# Fitting a minibinder to the Pam3 baseplate plug

The surface this binder covers combines hydrophobic side chains on a few strands, a helix beside them and a rim of loops. It belongs to the target, a gp18 domain-containing baseplate plug protein from cyanophage Pam3. The binder, 76 residues long, lays two helices across it.

Target sequence: MTPLNFQAGFTDQTLQAVFDDTPVSLRLRWNERFGFWSLGIYDRESVPIITGVKLVQNYPLLKNFSLDNFTGDLYFIRTYGEKTRPDIDSIGGDHLLLYASKEEINEFISTNG

Starting binder: SNNAERAFKKAARKFAKHMKPNMRRRMRRRFKKAVASGKASPGDAAKNERAMKKIYKRMKKRIQRQFKQIMRLQAQ

All structures and binding outcomes here are computed predictions, not assay measurements. Each trial makes one or more replacements in the incumbent, the best design so far, and only an improvement is carried forward.

## 1. A4I/N22H

Q: Does A4I/N22H make the binder–target association less stable?

A: Yes, the predicted association weakens. In the binder's first helix, Ile4 keeps alanine's contacts and adds target Met1, while His22 loses asparagine's hydrogen bond to the backbone of target Gly92. Either replacement could be responsible.

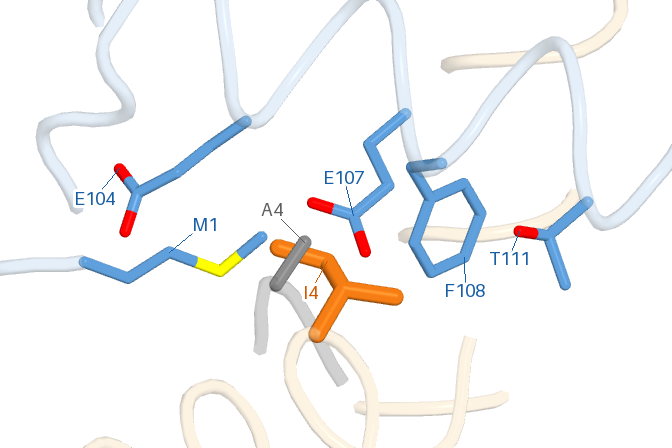
A4I near target Met1, Glu104, Glu107 and Phe108, with the old side chain gray, the new one orange and target residues blue. Dashes in these pictures mark polar contacts in a single prediction; the text counts only contacts that most of the models share.

## 2. H18S

Q: What is the net effect of H18S on binding?

A: A large predicted loss. Binder His18, in the first helix, rests against target Asn5 and hydrogen-bonds to the neighboring Phe6 backbone. Serine only grazes Asn5 and is probably too short to engage this loop.

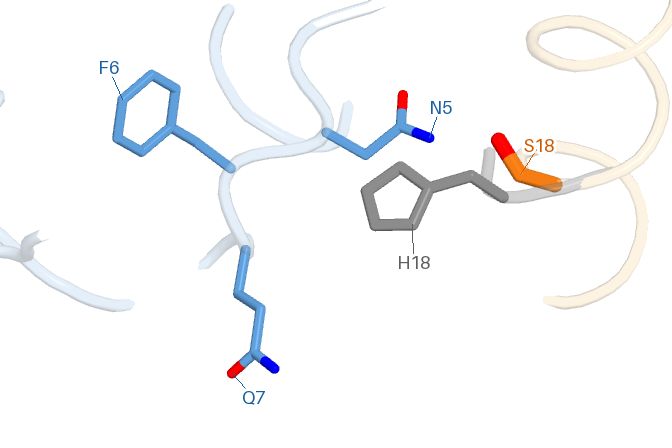
H18S beside target Asn5, Phe6 and Gln7.

## 3. F8M

Q: Verdict on F8M?

A: Predicted to be beneficial, so it joins the incumbent. In the first helix, methionine keeps phenylalanine's contacts with target Met1 and Phe108 but gives up Leu98. Its flexibility may let the helices settle differently, as binder Arg62 gains a hydrogen bond to the target's Arg78 backbone while losing a salt bridge to Glu82.

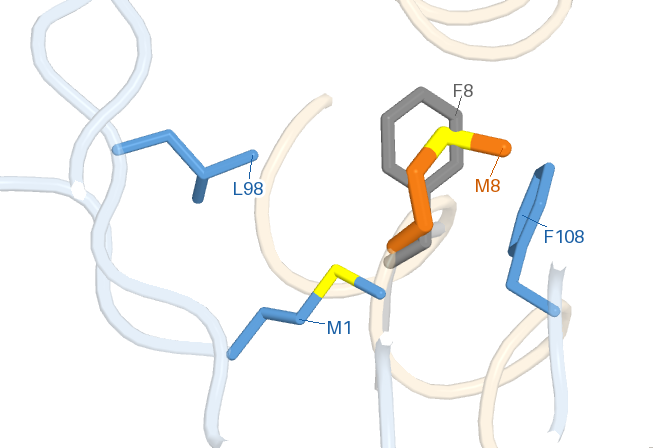
F8M with target Met1, Leu98 and Phe108.

## 4. Q66Y

Q: In which direction does Q66Y shift affinity?

A: Sharply downward, in the prediction. Binder Gln66, in the second helix, lies against target Ile77. Tyrosine keeps that contact and hydrogen-bonds to target Arg78, but binder Arg62 loses its own bond to that residue. The large ring may disturb the surrounding fit.

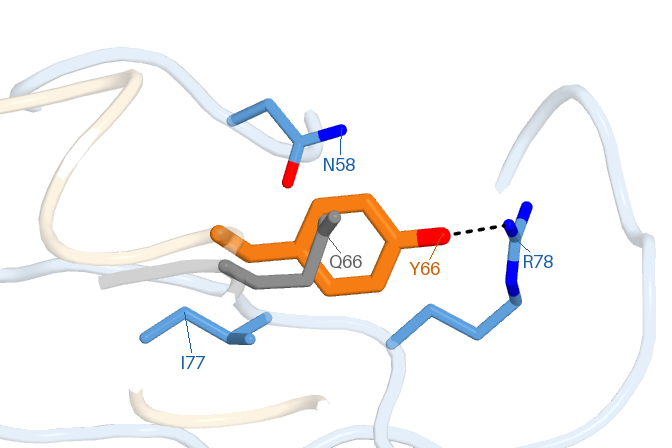
Q66Y among target Asn58, Ile77 and Arg78.

## 5. M19D

Q: Does the M19D variant retain less affinity than the incumbent?

A: Yes, it is predicted to retain far less. Binder Met19, in the first helix, covers target Gly92 and Gly93. Aspartate holds only Gly93, and its new hydrogen bond to that backbone probably cannot repay the cost of partly burying a charge.

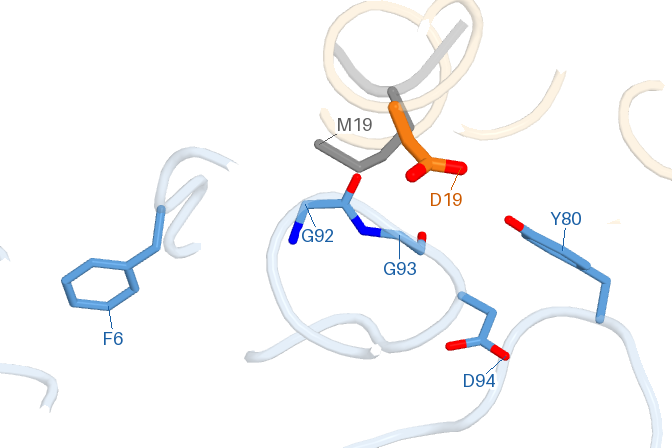
M19D near target Tyr80, Gly92, Gly93 and Asp94.

## 6. R26D

Q: Would the binder bind better or worse after R26D?

A: Better, as modelled, and the incumbent becomes F8M/R26D. This first-helix position trades a salt bridge with target Asp94 for packing and a hydrogen bond with target Tyr80. The whole binder shifts, bringing its Phe15 onto target Met1 and Leu98, so the gain may reflect the new seating as well as the new bond.

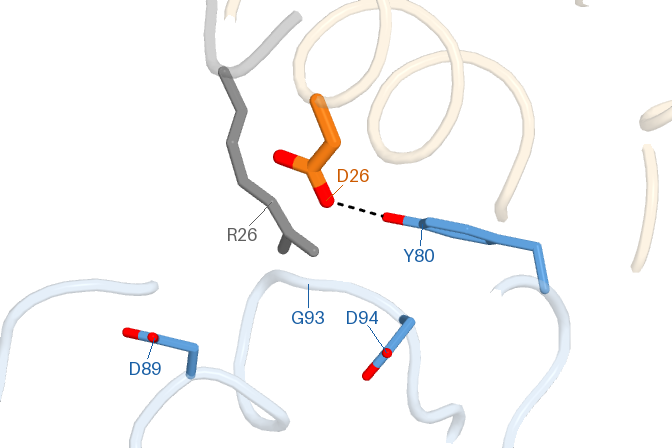
R26D with target Tyr80, Asp89 and Asp94.

## 7. F15D

Q: Does F15D make the association less stable?

A: Yes, computed stability falls steeply. Binder Phe15 reaches from the first helix into a hydrophobic cluster of target Met1, Pro3, Leu96 and Leu98. Aspartate makes no lasting contact, presumably because a carboxylate prefers water to this oily patch.

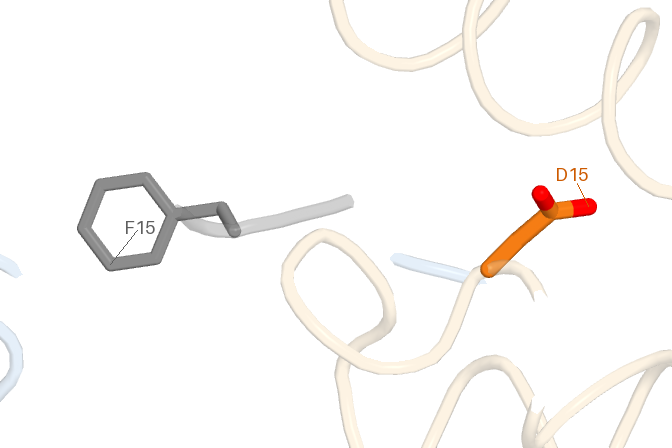
F15D, with the old binder laid onto the new pose.

## 8. V35L

Q: What is the net effect of V35L on binding?

A: A large predicted loss. Neither side chain at this first-helix position steadily touches the target, so direct contacts do not explain it. The binder does shift, and its Phe15 leaves target Met1 and Leu96, suggesting an indirect effect.

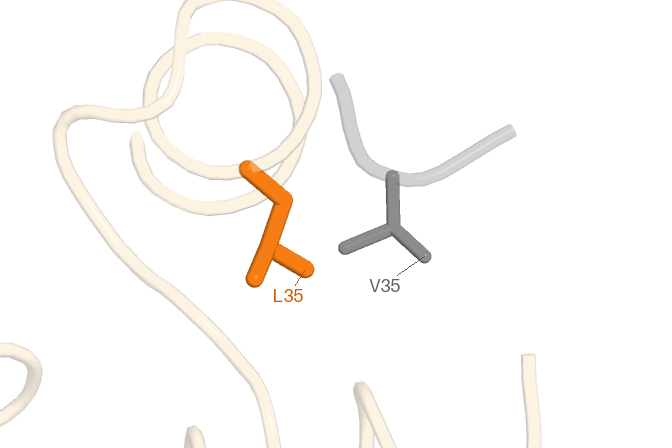
V35L, with the old binder superimposed on the new pose.

## 9. Q74R/A75W

Q: Verdict on Q74R/A75W?

A: Predicted to be detrimental. Near the end of the second helix, binder Gln74 hydrogen-bonds to target Asp73 and Tyr75. Arginine makes a salt bridge with the former but loses the latter, while binder Trp75 gives up alanine's contact with target Ile109. Both may be too bulky, though their effects cannot be separated.

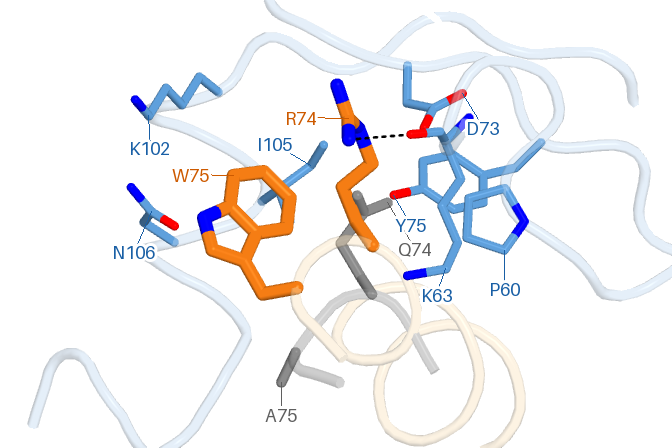
Q74R/A75W near target Lys63, Asp73, Tyr75 and Ile105.

## 10. Q74E

Q: Which way does Q74E move affinity?

A: Predicted affinity drops a long way. Glutamate has nearly glutamine's shape and keeps the bond to target Tyr75. However, it turns a hydrogen bond with target Asp73 into a meeting of two negative charges, a likely source of the loss.

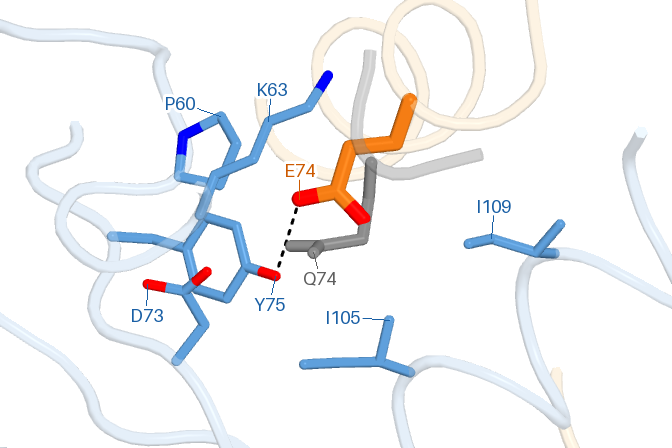
Q74E beside target Pro60, Asp73 and Tyr75.

## 11. F15I/I55E

Q: Does F15I/I55E retain less affinity than the incumbent?

A: No, it is predicted to hold more, and both replacements are carried forward. Binder Ile15 stays hydrophobic and keeps target Pro3 and Leu98. In the second helix, where isoleucine only brushes target Tyr80, Glu55 lies against it and hydrogen-bonds to the target's Gly81 backbone, despite the like charge of Glu82 nearby. Neither replacement can be credited alone.

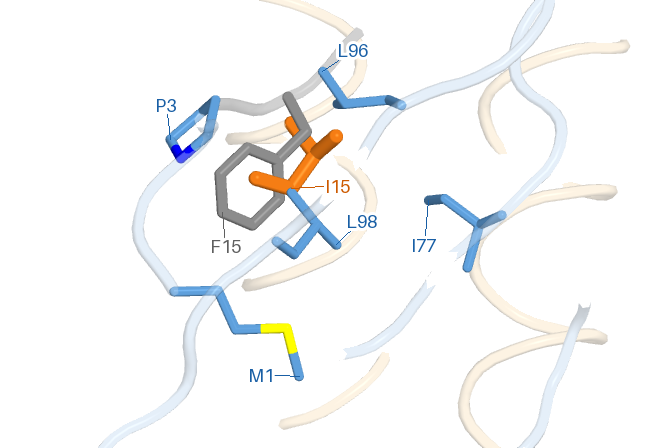
F15I with target Met1, Pro3, Leu96 and Leu98.

## 12. D26A/M59R

Q: Would binding be better or worse after D26A/M59R?

A: Worse, by the prediction. Binder Ala26 still touches target Tyr80 but loses aspartate's hydrogen bond. In the second helix, Arg59 loses methionine's contact with target Thr79. Either change could loosen the hold on this loop.

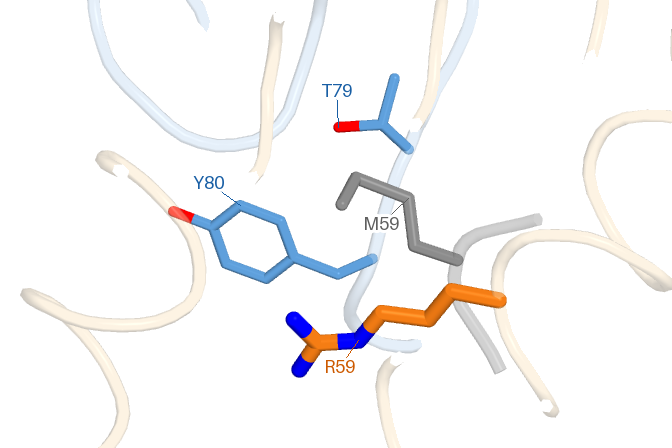
M59R beside target Thr79 and Tyr80.

## 13. N22H

Q: Does N22H alone make the association less stable?

A: No, modelled stability is about the same. Histidine loses the bond to target Gly92 but keeps the contacts with target Tyr80. This hints that A4I causes the loss in trial 1, although the binder has since changed in sequence and seating.

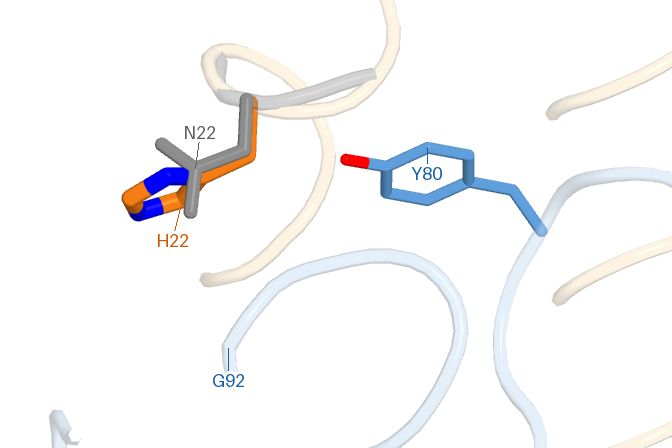
N22H with target Tyr80 and Gly92.

## 14. M23I/Q66W

Q: What is the net effect of M23I/Q66W?

A: A net loss in predicted binding. Binder Ile23, in the first helix, touches target Tyr80 as methionine does. Binder Trp66 keeps target Asn58 but loses Ile77 and Arg78. That echoes the trouble with a large ring in Q66Y, though M23I may contribute.

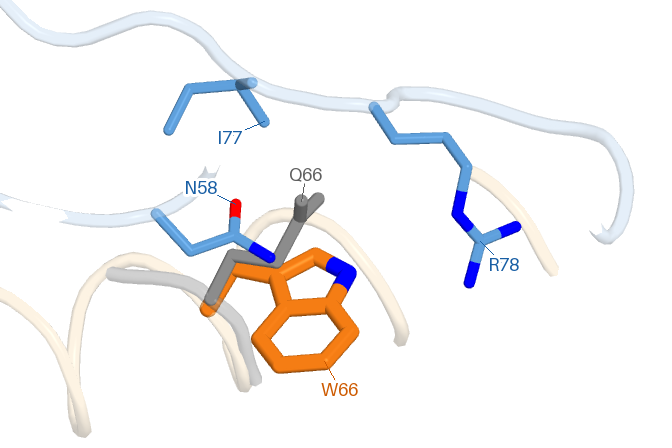
Q66W near target Asn58, Ile77 and Arg78.

## 15. H18Q

Q: Verdict on H18Q?

A: Neutral, as computed. Glutamine loses the hydrogen bond that the incumbent's histidine now makes to target Asn5 but still reaches target Pro3. That bond appears dispensable.

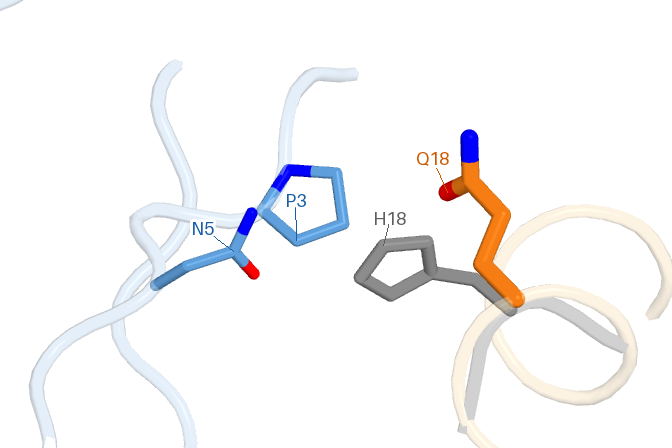
H18Q beside target Pro3 and Asn5.

## 16. H18K

Q: In which direction does H18K shift affinity?

A: Neither; predicted affinity is about unchanged. Lysine also keeps target Pro3 without bonding to Asn5. Reach may matter more than chemistry here, although the serine comparison comes from an earlier incumbent.

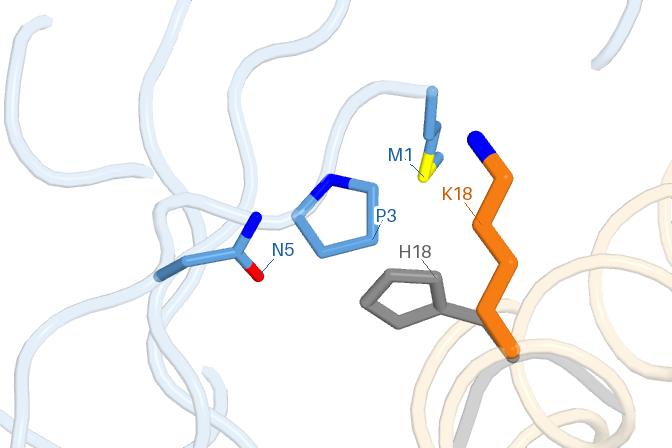
H18K with target Met1, Pro3 and Asn5.

## 17. A4E

Q: Does the A4E variant retain less affinity than the incumbent?

A: No, it is expected to retain about the same. Glutamate keeps alanine's contact with target Phe108 and adds Ile109. Extra contact at this end of the interface seems to buy little.

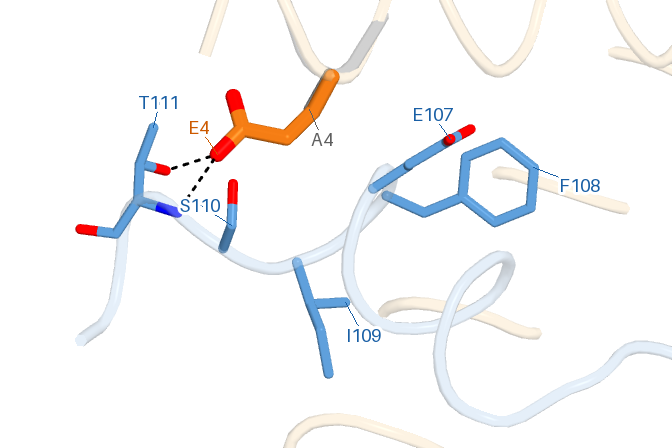
A4E near target Glu107, Phe108 and Ile109.

## 18. Q66H

Q: Would the binder bind better or worse after Q66H?

A: Neither; predicted binding is similar. Histidine preserves glutamine's packing with target Asn58 and Ile77 and its bond to the Arg78 backbone, and adds a bond to Asn58. A compact polar ring apparently fits.

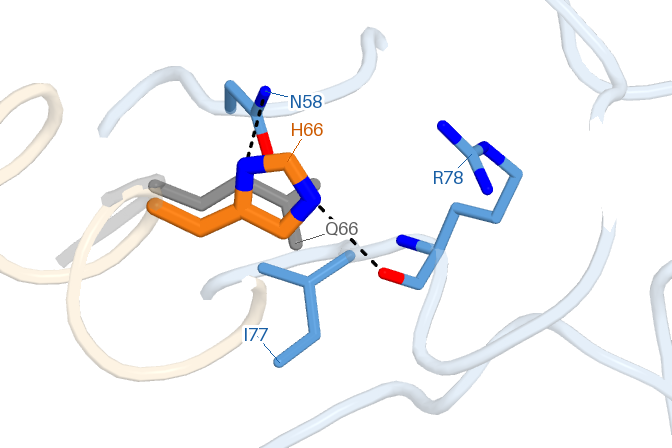
Q66H among target Asn58, Ile77 and Arg78.

## 19. Q69N

Q: Does Q69N make the association less stable?

A: No, computed stability is about the same. Binder Gln69, in the second helix, only skims target Asn58, and the shorter asparagine makes no persistent contact. There is probably little to lose.

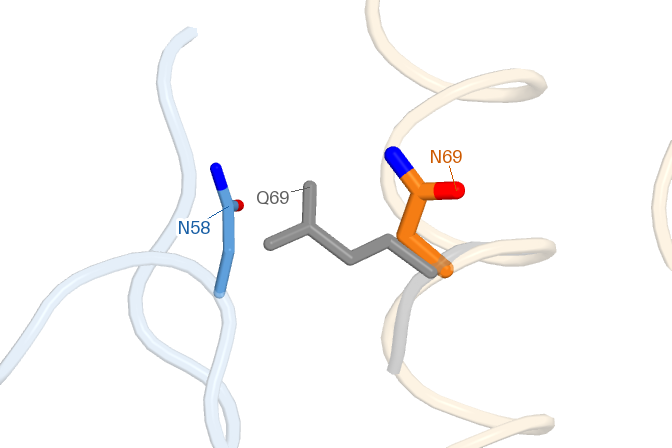
Q69N near target Asn58.

## What this target wants

The best design is the incumbent from trial 11, F8M/F15I/R26D/I55E. It is predicted to bind far better than the start, and its interface is modelled with confidence.

Final binder: SNNAERAMKKAARKIAKHMKPNMRRDMRRRFKKAVASGKASPGDAAKNERAMKKEYKRMKKRIQRQFKQIMRLQAQ

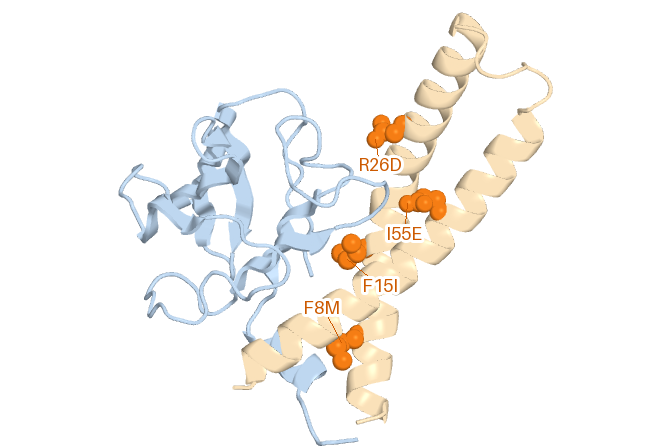
The final complex, with the target pale blue, the binder pale orange and the side chains of F8M/F15I/R26D/I55E as orange spheres.

The predictions favor a hydrophobic center. Binder Met8, Ile15, Met19, Phe67 and Met71 together cover target Met1, Pro3, Leu96, Leu98 and Phe108, although binder positions 67 and 71 go untested.

Around that center, they favor well-placed hydrogen bonds: binder Asp26 and Glu55 at the target's Tyr80 loop, glutamine or histidine at binder position 66, and a neutral Gln74 facing target Asp73 and Tyr75. Binder position 18 seems to need a side chain longer than serine, while positions 22 and 69 tolerate the single replacements tried.

They disfavor aspartate at binder positions 15 and 19, glutamate at 74 and large aromatic rings at 66. They also favor keeping binder Val35, where even a conservative replacement away from the interface shifts the modelled binder.